# A nanobody against a DUF3024 domain-containing protein

The target is a DUF3024 domain-containing protein, and the sequence here may be just one domain of it.

Target sequence: MPDAQAASWKHLPAPKKRVKLPFDAIYTAEQYARLRQGRIPAEMEDKWFIYLDDGVLRFHRSWTGIWIYALRLDAVGDQWRAHDAWVNREADQYGCTDLETDRKLLARLVDGLLAAPRG

Starting nanobody, 120 residues: DVQLVESGGGLVQAGGSLGLSCAASGTIAKYYSMGWYRQAPGKQREMVATSLTDGRANYADSAKGRFTISRDNAKNTVYLQMNSLKPEDTAVYYCNYVYDRYAMGIEFYWGQGTQVTVSS

This is the structural model for those sequences.
Amino acid sequence: MPDAQAASWKHLPAPKKRVKLPFDAIYTAEQYARLRQGRIPAEMEDKWFIYLDDGVLRFHRSWTGIWIYALRLDAVGDQWRAHDAWVNREADQYGCTDLETDRKLLARLVDGLLAAPRG
Amino acid sequence: DVQLVESGGGLVQAGGSLGLSCAASGTIAKYYSMGWYRQAPGKQREMVATSLTDGRANYADSAKGRFTISRDNAKNTVYLQMNSLKPEDTAVYYCNYVYDRYAMGIEFYWGQGTQVTVSS
């Protein structure tokens, strides 16, 4: 499966309101390759479009295109640091206001990417 | 609630064209998706084209280059222009409206469908 790119799926631009989301992790080059692959929706139950562009892993709801999370990935030696995340706080786009809920969901989405078959 | 009114189906010869329209009414969200799916006899319903409120769209591979989705936001209406029609495009075409409520799930509304028949 090819890596997800901006042209792979419909999505909206960044929200006007967003807040910093605590997230800091170190990944191997192999894990980075899985994160770079992202996720292209294939079935109706696929609720996320995720792609890496310009050093930022971008998390969109697949159906509405709404951009919920961003996560920066920077090379640090042989490894990759994931940090500098934000979450959408435009009420018309996204109603959640609980940062711990968002941190847990972002972590779950990242874990899902790391567990996916390399394709 | 959202109601969908579809129109534009019918019988057409291979190589011909048809336009479909679908108007949404009721309580319409600020951010939603509308689009077209189709189902041929004995097959699963498949995506044809979908559009976001800003006009960005996705197409099935079978539709690229032949079909164009467009929208009129003032009327909450989407259109599907289908050109160079083939017999394998024969199906019931369903409009849908999708609103993602995140914590409350995703809401799907479907039209009743309109038959498109392409004769050889």

The site consists mostly of target loops, around Trp9 to Leu12, Met44 to Lys47, Trp63 and Asp92. Numbering runs sequentially along each chain, without an antibody scheme. All structures and binding effects are computed estimates, untested by experiment. Every mutation is in the nanobody, and each design is built on and compared with the running best, initially the starting sequence.

## CDR2 and its neighbouring loops

What happens when Ala57, which only grazes target Lys10, changes to Asp? The mutation is predicted to impair binding severely, leaving no reliable pose. A nearby lysine evidently does not guarantee that an acid will fit.

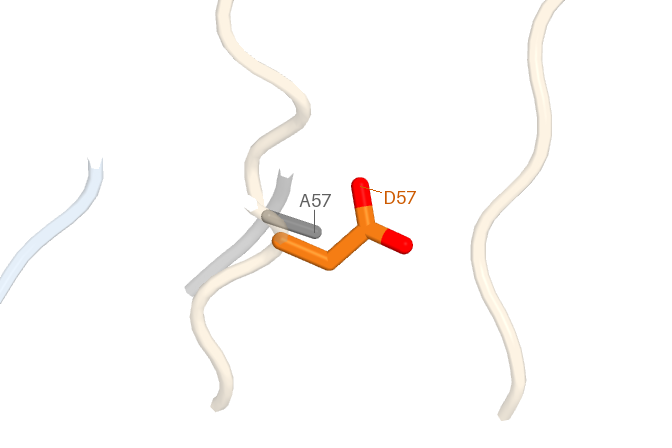
Ala57 to Asp on the earlier pose, with the old side chain gray and the new orange; target residues, blue in these close-ups, are too distant to appear. Only one of the repeated predictions is pictured each time, with dashes for its possible hydrogen bonds; only those that persist from model to model count as bonds in the text.

What about Tyr32 to Asn, Thr50 to Val, Asn58 to Gln and Tyr102 to Met together? Tyr32 brushes target Thr64, Thr50 lies against Lys10, Asn58 against Trp9 and Lys10, bonding to the latter's backbone, and Tyr102 against Tyr94 and Leu105. The modelled interface improves, making this the running best. The first three positions keep their contacts, while Met102 meets target Trp48, Arg61 and Tyr94. Nanobody Arg56 trades a hydrogen bond to the His11 backbone for contact with Pro13. Flexible methionine may fit better than a rigid ring, though no mutation can be credited alone.

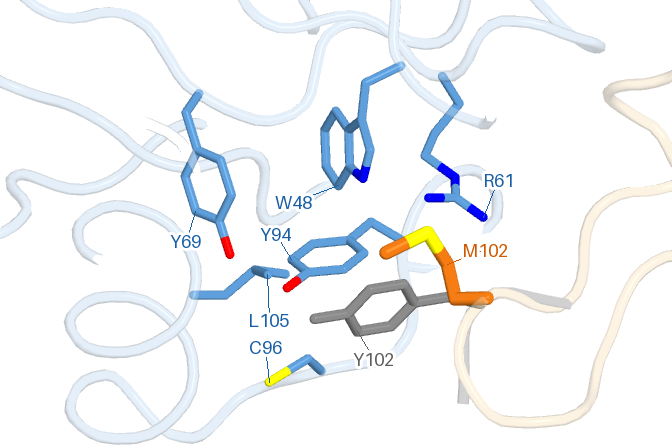
Tyr102 to Met, with target Trp48, Arg61, Tyr94 and Leu105.

## The aromatic contacts and their surroundings

Tyr31 now touches target Leu12, Ile66, Asp92 and Gln93 and hydrogen-bonds to Glu90, while Arg56 rests on Pro13 and Phe108 on Trp63. How do Tyr31 to Phe, Arg56 to Pro and Phe108 to Met fare? The modelled interface deteriorates sharply, and placement becomes uncertain. A lost hydroxyl, a constrained backbone and a missing ring could each contribute.

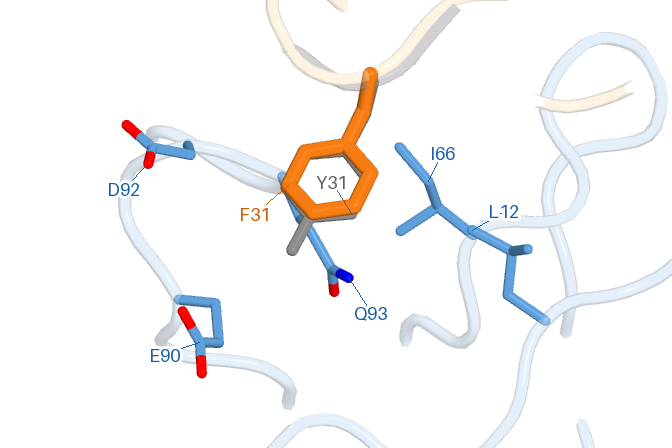
Tyr31 to Phe, with target Leu12, Ile66, Glu90, Asp92 and Gln93.

Suppose we combine Lys30 to Tyr, Arg56 to Gly, Val98 to Asn and Ile106 to Thr? The old residues form a salt bridge with target Asp92 and touch Pro13, Trp63 and Lys47, respectively. This is predicted to diminish binding greatly, and no convincing complex emerges. Giving up a charge pair while making two hydrophobic contacts polar may be the cost.

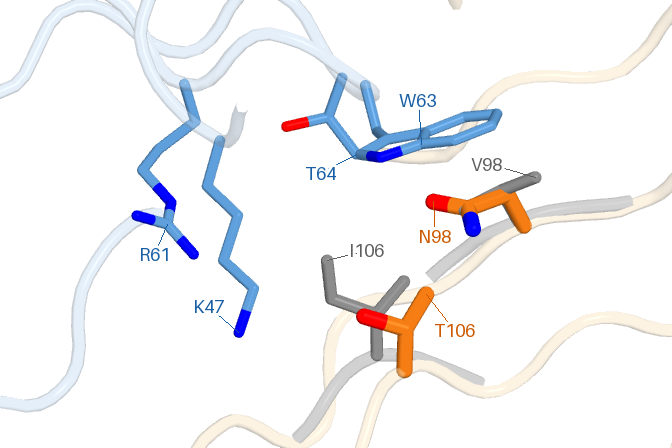
Ile106 to Thr and Val98 to Asn on the earlier pose, with target Lys47, Arg61, Trp63 and Thr64.

And Tyr31 to Phe alone, removing the hydroxyl from the residue bonded to target Glu90? Binding is predicted to be badly impaired, with no dependable pose. That bond may matter in this particular background.

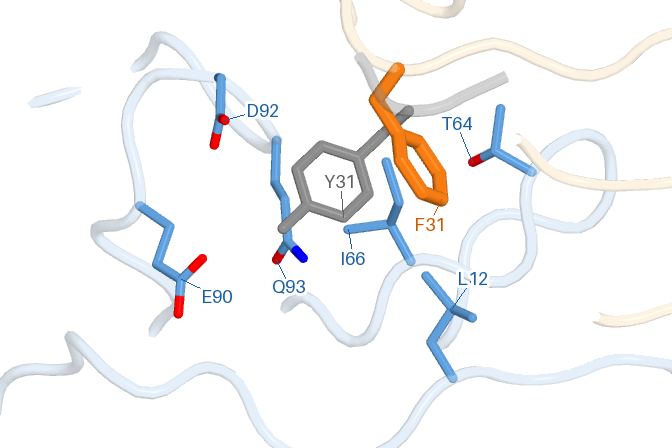
Tyr31 to Phe, with target Leu12, Ile66, Glu90, Asp92 and Gln93.

What does adding a hydroxyl do, with Phe108 to Tyr beside target Trp63? The modelled interface deteriorates drastically and has no settled arrangement. The old contact does not explain so large an effect.

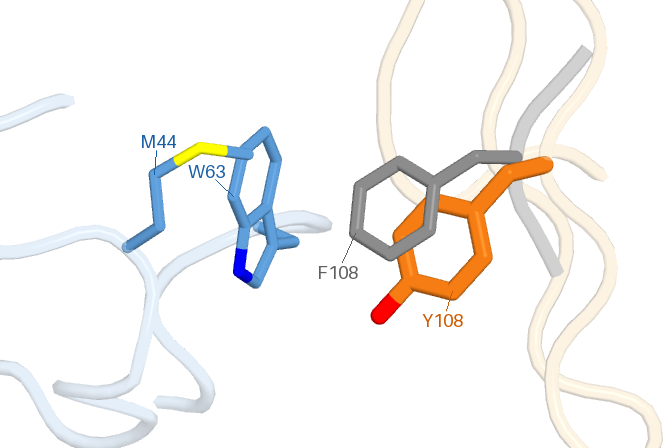
Phe108 to Tyr on the earlier pose, with target Met44 and Trp63.

Leu52 nestles among target Lys10, His11, Leu12 and Thr64, so what does Leu52 to Met do? It is predicted to diminish binding. Methionine keeps those neighbours and nanobody Ser33 gains contact with Trp63, but Arg56 loses target Pro13 and Met102 loses Trp48. The longer, unbranched chain may seat the nanobody less snugly.

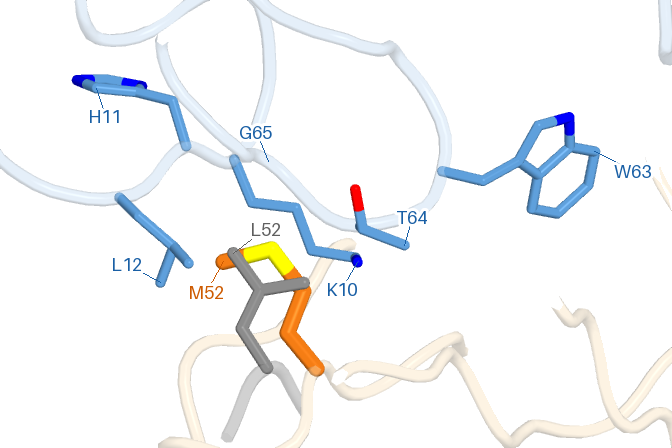
Leu52 to Met, with target Lys10, His11, Leu12 and Thr64.

How does Tyr31 to Ile affect the patch around target Leu12, Glu90 and Asp92? The predicted impairment of binding is severe, with no trustworthy pose. Isoleucine offers neither the hydroxyl nor a flat ring, which may both be useful here.

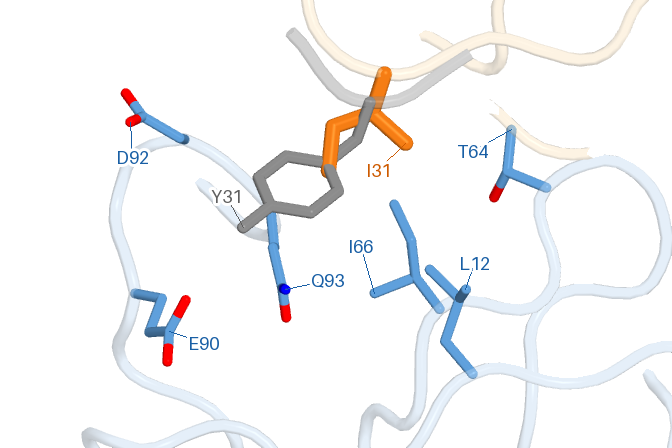
Tyr31 to Ile, with target Leu12, Ile66, Glu90, Asp92 and Gln93.

## CDR3 and the centre of the site

Gly105 makes no lasting target contact, so what follows from Gly105 to Asp? The mutation is predicted to boost binding and joins the running best. Asp105 also stays clear of the target, but nanobody Arg101 now hydrogen-bonds to the backbone of target Ala91 and lies along Asp92 and Gln93. Replacing a flexible glycine may favor a loop shape that presents this arginine.

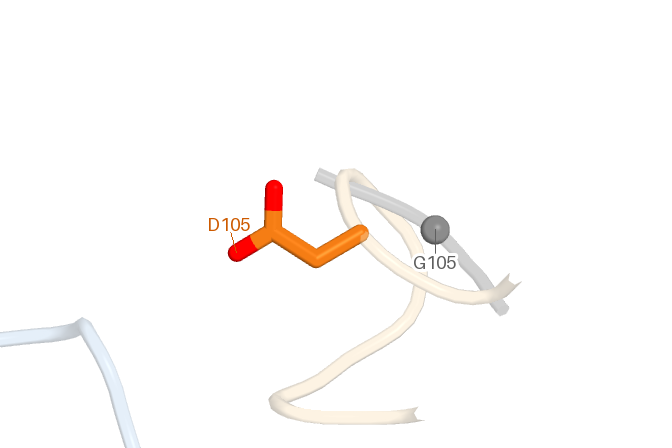
Gly105 to Asp, with the old nanobody laid onto the new pose and no target residue near enough to draw.

What of Asn32 to Phe, Leu52 to Ile, Asp100 to Gln and Phe108 to Leu? Asn32 skims target Thr64, Leu52 sits between Lys10 to Leu12 and Thr64, Asp100 forms a salt bridge with Arg61, and Phe108 meets Trp63. The modelled interface deteriorates greatly, and docking is ambiguous. Losing the salt bridge is one plausible cause among several.

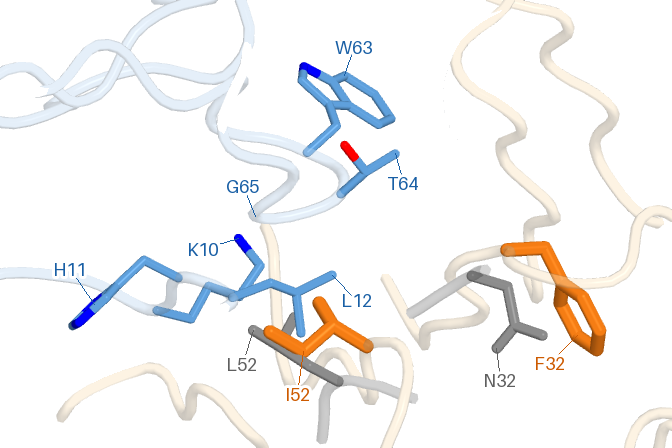
Leu52 to Ile and Asn32 to Phe, with target Lys10, His11, Leu12, Trp63 and Thr64.

By now Tyr31 rests on target Asp92 and Gln93 without the Glu90 bond, Ser33 hydrogen-bonds to the Trp63 backbone, and Phe108 still touches Trp63. What comes of Tyr31 to Asn, Ser33 to Leu and Phe108 to Leu? They are predicted to impair binding heavily, leaving the pose unresolved. Two rings disappear, and leucine cannot supply serine's side-chain hydrogen bond; either could matter.

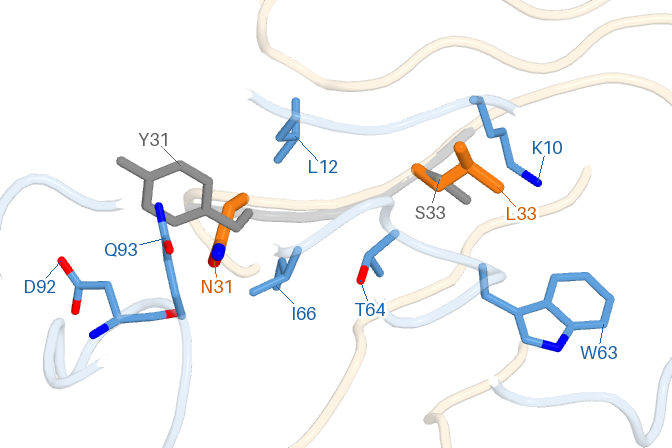
Tyr31 to Asn and Ser33 to Leu on the earlier pose, with target Trp63, Thr64, Asp92 and Gln93.

Arg101 bonds to target Ala91 and runs along Asp92 to Gly95, so how does Arg101 to Glu perform? The modelled interface deteriorates. Glu101 holds no persistent contact, and neighbouring Met102 gains target Gly95 but loses Trp48 and Arg61. Glutamate is shorter, cannot donate a side-chain hydrogen bond, and may be repelled by Asp92.

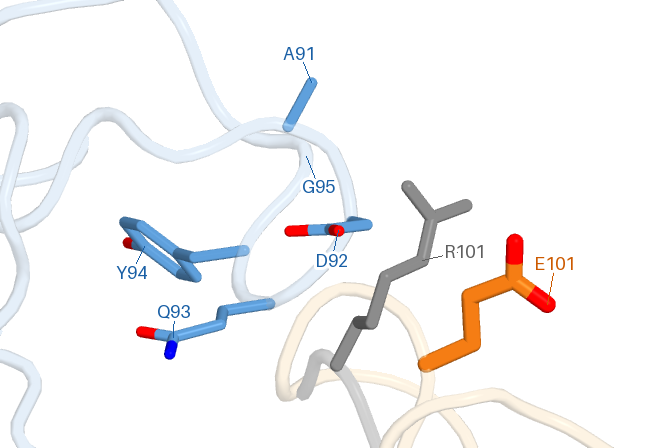
Arg101 to Glu, with target Ala91 through Gly95.

## Around target Lys10 and Trp63

Now take Ser33 to Gly, Val50 to Lys, Leu52 to Phe and Tyr99 to Glu. Ser33 bonds to target Trp63, Val50 and Leu52 both press on Lys10, and Tyr99 hardly reaches Thr64. What happens? Binding is predicted to diminish steeply, with no credible placement. Lysine beside target Lys10 could repel it, and phenylalanine could crowd the space leucine fills.

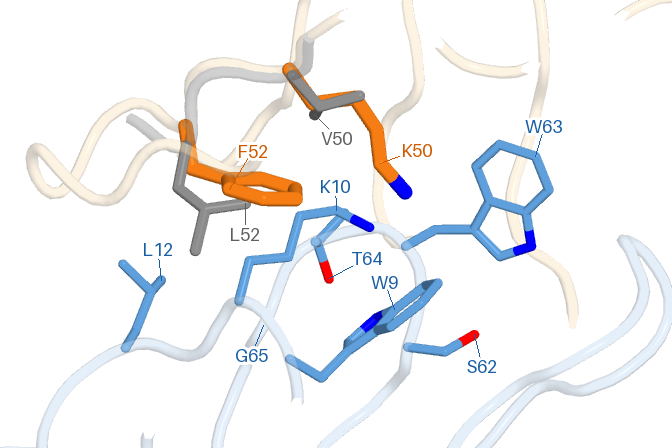
Leu52 to Phe and Val50 to Lys on the earlier pose, with target Trp9, Lys10, Leu12 and Thr64.

How about Lys30 to Arg, Tyr31 to Asp, Ser33 to Asn and Tyr99 to Phe? The old residues respectively pair with target Asp92, cover Asp92 and Gln93, bond to Trp63 and graze Thr64. The modelled interface deteriorates severely, and the pose is indeterminate. An acid next to target Asp92 is a likely liability, though it is not tested alone.

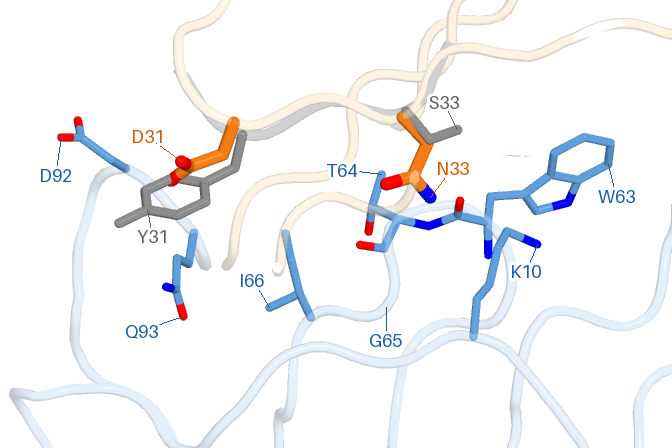
Tyr31 to Asp and Ser33 to Asn on the earlier pose, with target Trp63, Thr64, Asp92 and Gln93.

Arg56 now only skirts target His11, Leu12 and Pro13. What does Arg56 to Thr bring? It is predicted to improve binding and is carried forward. Thr56 makes just glancing contact with Lys10 and His11, so contacts explain little. Removing a long, positive side chain near target Lys10 may help.

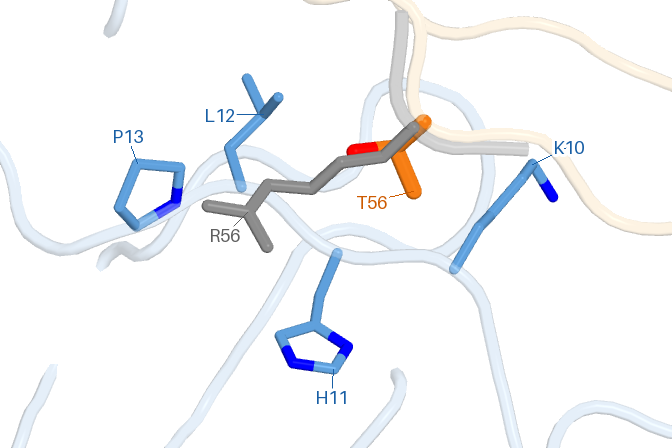
Arg56 to Thr, with target Lys10 through Pro13.

What follows from Asn32 to Gly, Ser33 to Ala, Val50 to Leu and Ile106 to Leu? These residues currently brush target Thr64, bond to Trp63, and touch Lys10 and Lys47, respectively. The set is predicted to impair binding greatly. The nanobody shifts: Leu50 meets target Thr64 and Leu106 meets Arg61, while Lys30 loses Asp92 and Leu52 loses Lys10. New hydrogen bonds to the Thr64 and Ala91 backbones apparently cannot compensate for the lost contacts, including Ser33's bond.

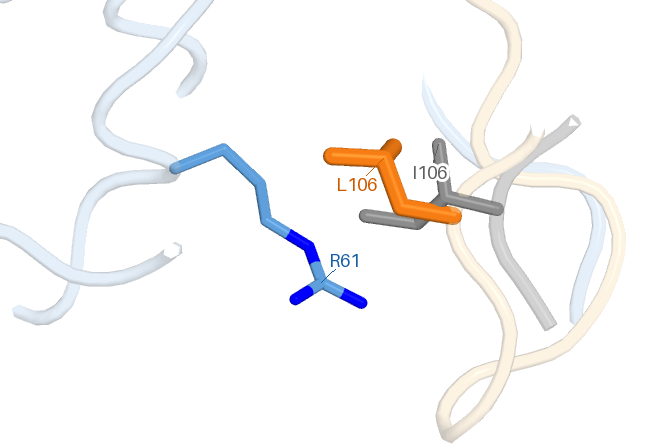
Ile106 to Leu, with target Arg61 and the old nanobody laid onto the new pose.

## The CDR contacts across the site

Tyr31 lies on target Asp92 and Gln93, Met104 has no regular partner, and Phe108 lies on Trp63. How do Tyr31 to Phe, Met104 to Gln and Phe108 to Tyr fare together? The modelled interface improves, giving a new running best. Phe31 keeps both contacts, Gln104 remains free, and Tyr108 adds a hydrogen bond to target Lys47 while retaining Trp63.

Both ring mutations were predicted to impair binding alone in an earlier background. Since then, Tyr31 has lost its Glu90 bond, perhaps making the hydroxyl dispensable, and an altered CDR3 may now let Tyr108 reach Lys47. The gain cannot be assigned to one mutation.

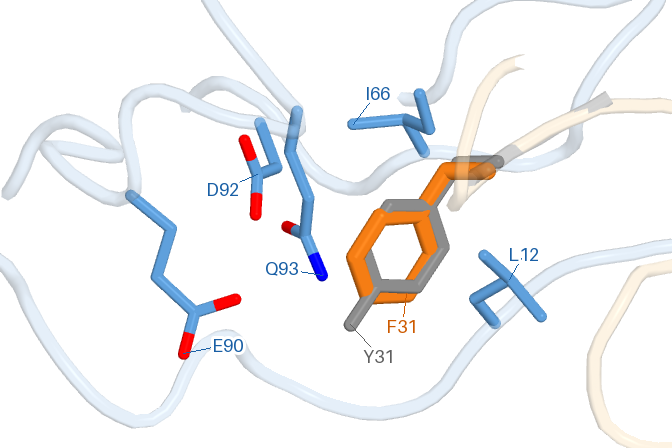
Tyr31 to Phe, with target Leu12, Ile66, Glu90, Asp92 and Gln93.

What about Gln58 to Asn, Val98 to Phe, Arg101 to Glu and Met102 to Ser? Gln58 holds target Trp9 and Lys10, Val98 touches Trp63, Arg101 follows Ala91 to Gly95, and Met102 sits among Trp48, Arg61, Ile68 and Tyr94. They are predicted to diminish binding substantially. Asn58 preserves its contacts and Phe98 adds target Met44, but Glu101 and Ser102 scarcely reach the target, and nanobody Tyr37 and Tyr108 lose Trp63. Weakening CDR3's hold probably contributes, consistent with Arg101 to Glu alone.

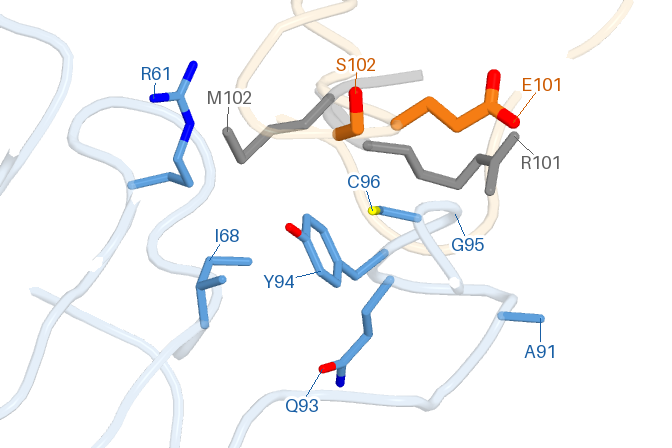
Arg101 to Glu and Met102 to Ser, with target Arg61, Ile68, Ala91, Tyr94 and Gly95.

Asp54 lies against target Leu12, so what does Asp54 to His do? The modelled interface deteriorates sharply, although His54 keeps Leu12 and adds Pro13. The contacts do not explain this; aspartate's charge or its influence on the CDR2 turn may matter.

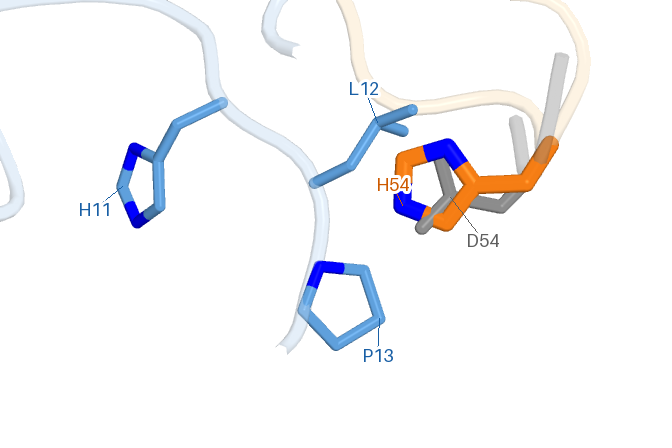
Asp54 to His, with target His11, Leu12 and Pro13.

## What this target wants

The best design overall carries Phe31, Asn32, Val50, Thr56, Gln58, Met102, Gln104, Asp105 and Tyr108. Its interface is confidently modelled, and it is predicted to improve binding greatly over the start.

Final sequence: DVQLVESGGGLVQAGGSLGLSCAASGTIAKFNSMGWYRQAPGKQREMVAVSLTDGTAQYADSAKGRFTISRDNAKNTVYLQMNSLKPEDTAVYYCNYVYDRMAQDIEYYWGQGTQVTVSS

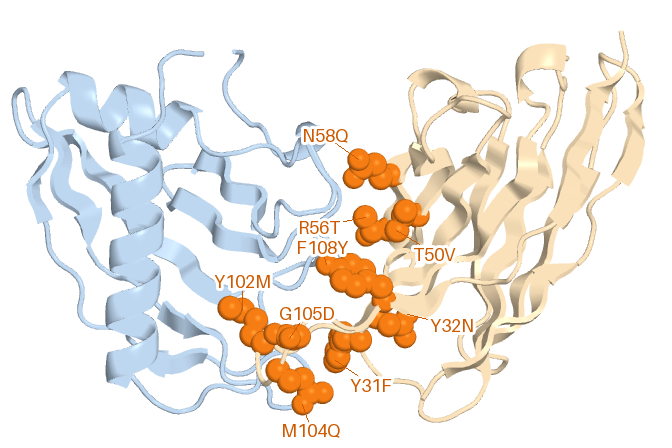
The final complex, with the target pale blue, the nanobody pale orange and side chains that differ from the start as orange spheres.

The predictions favor hydrophobic cover for target Trp63 and Met44, supplied by nanobody Tyr37, Val98, Tyr108 and Trp110, with small, polar Ser33 bonding to the Trp63 backbone. Against target Trp9 to Leu12, they favor compact Val50, branched Leu52, Asp54 and an amide at 58, with short Thr56 at the edge.

In CDR3, they favor Asp100 paired with target Arg61, Arg101 along Ala91 to Gly95, and flexible, hydrophobic Met102 near Trp48 and Tyr94, supported indirectly by Asp105. Lys30 and an aromatic ring at 31 cover target Asp92. Whether positions 31 and 108 should carry a hydroxyl depends on the rest of the design.

The predictions disfavor acids at 57 and 101, methionine at 52, histidine at 54 and loss of the ring at 31. Replacing Ser33 also looks risky, although that evidence comes only from combined mutations.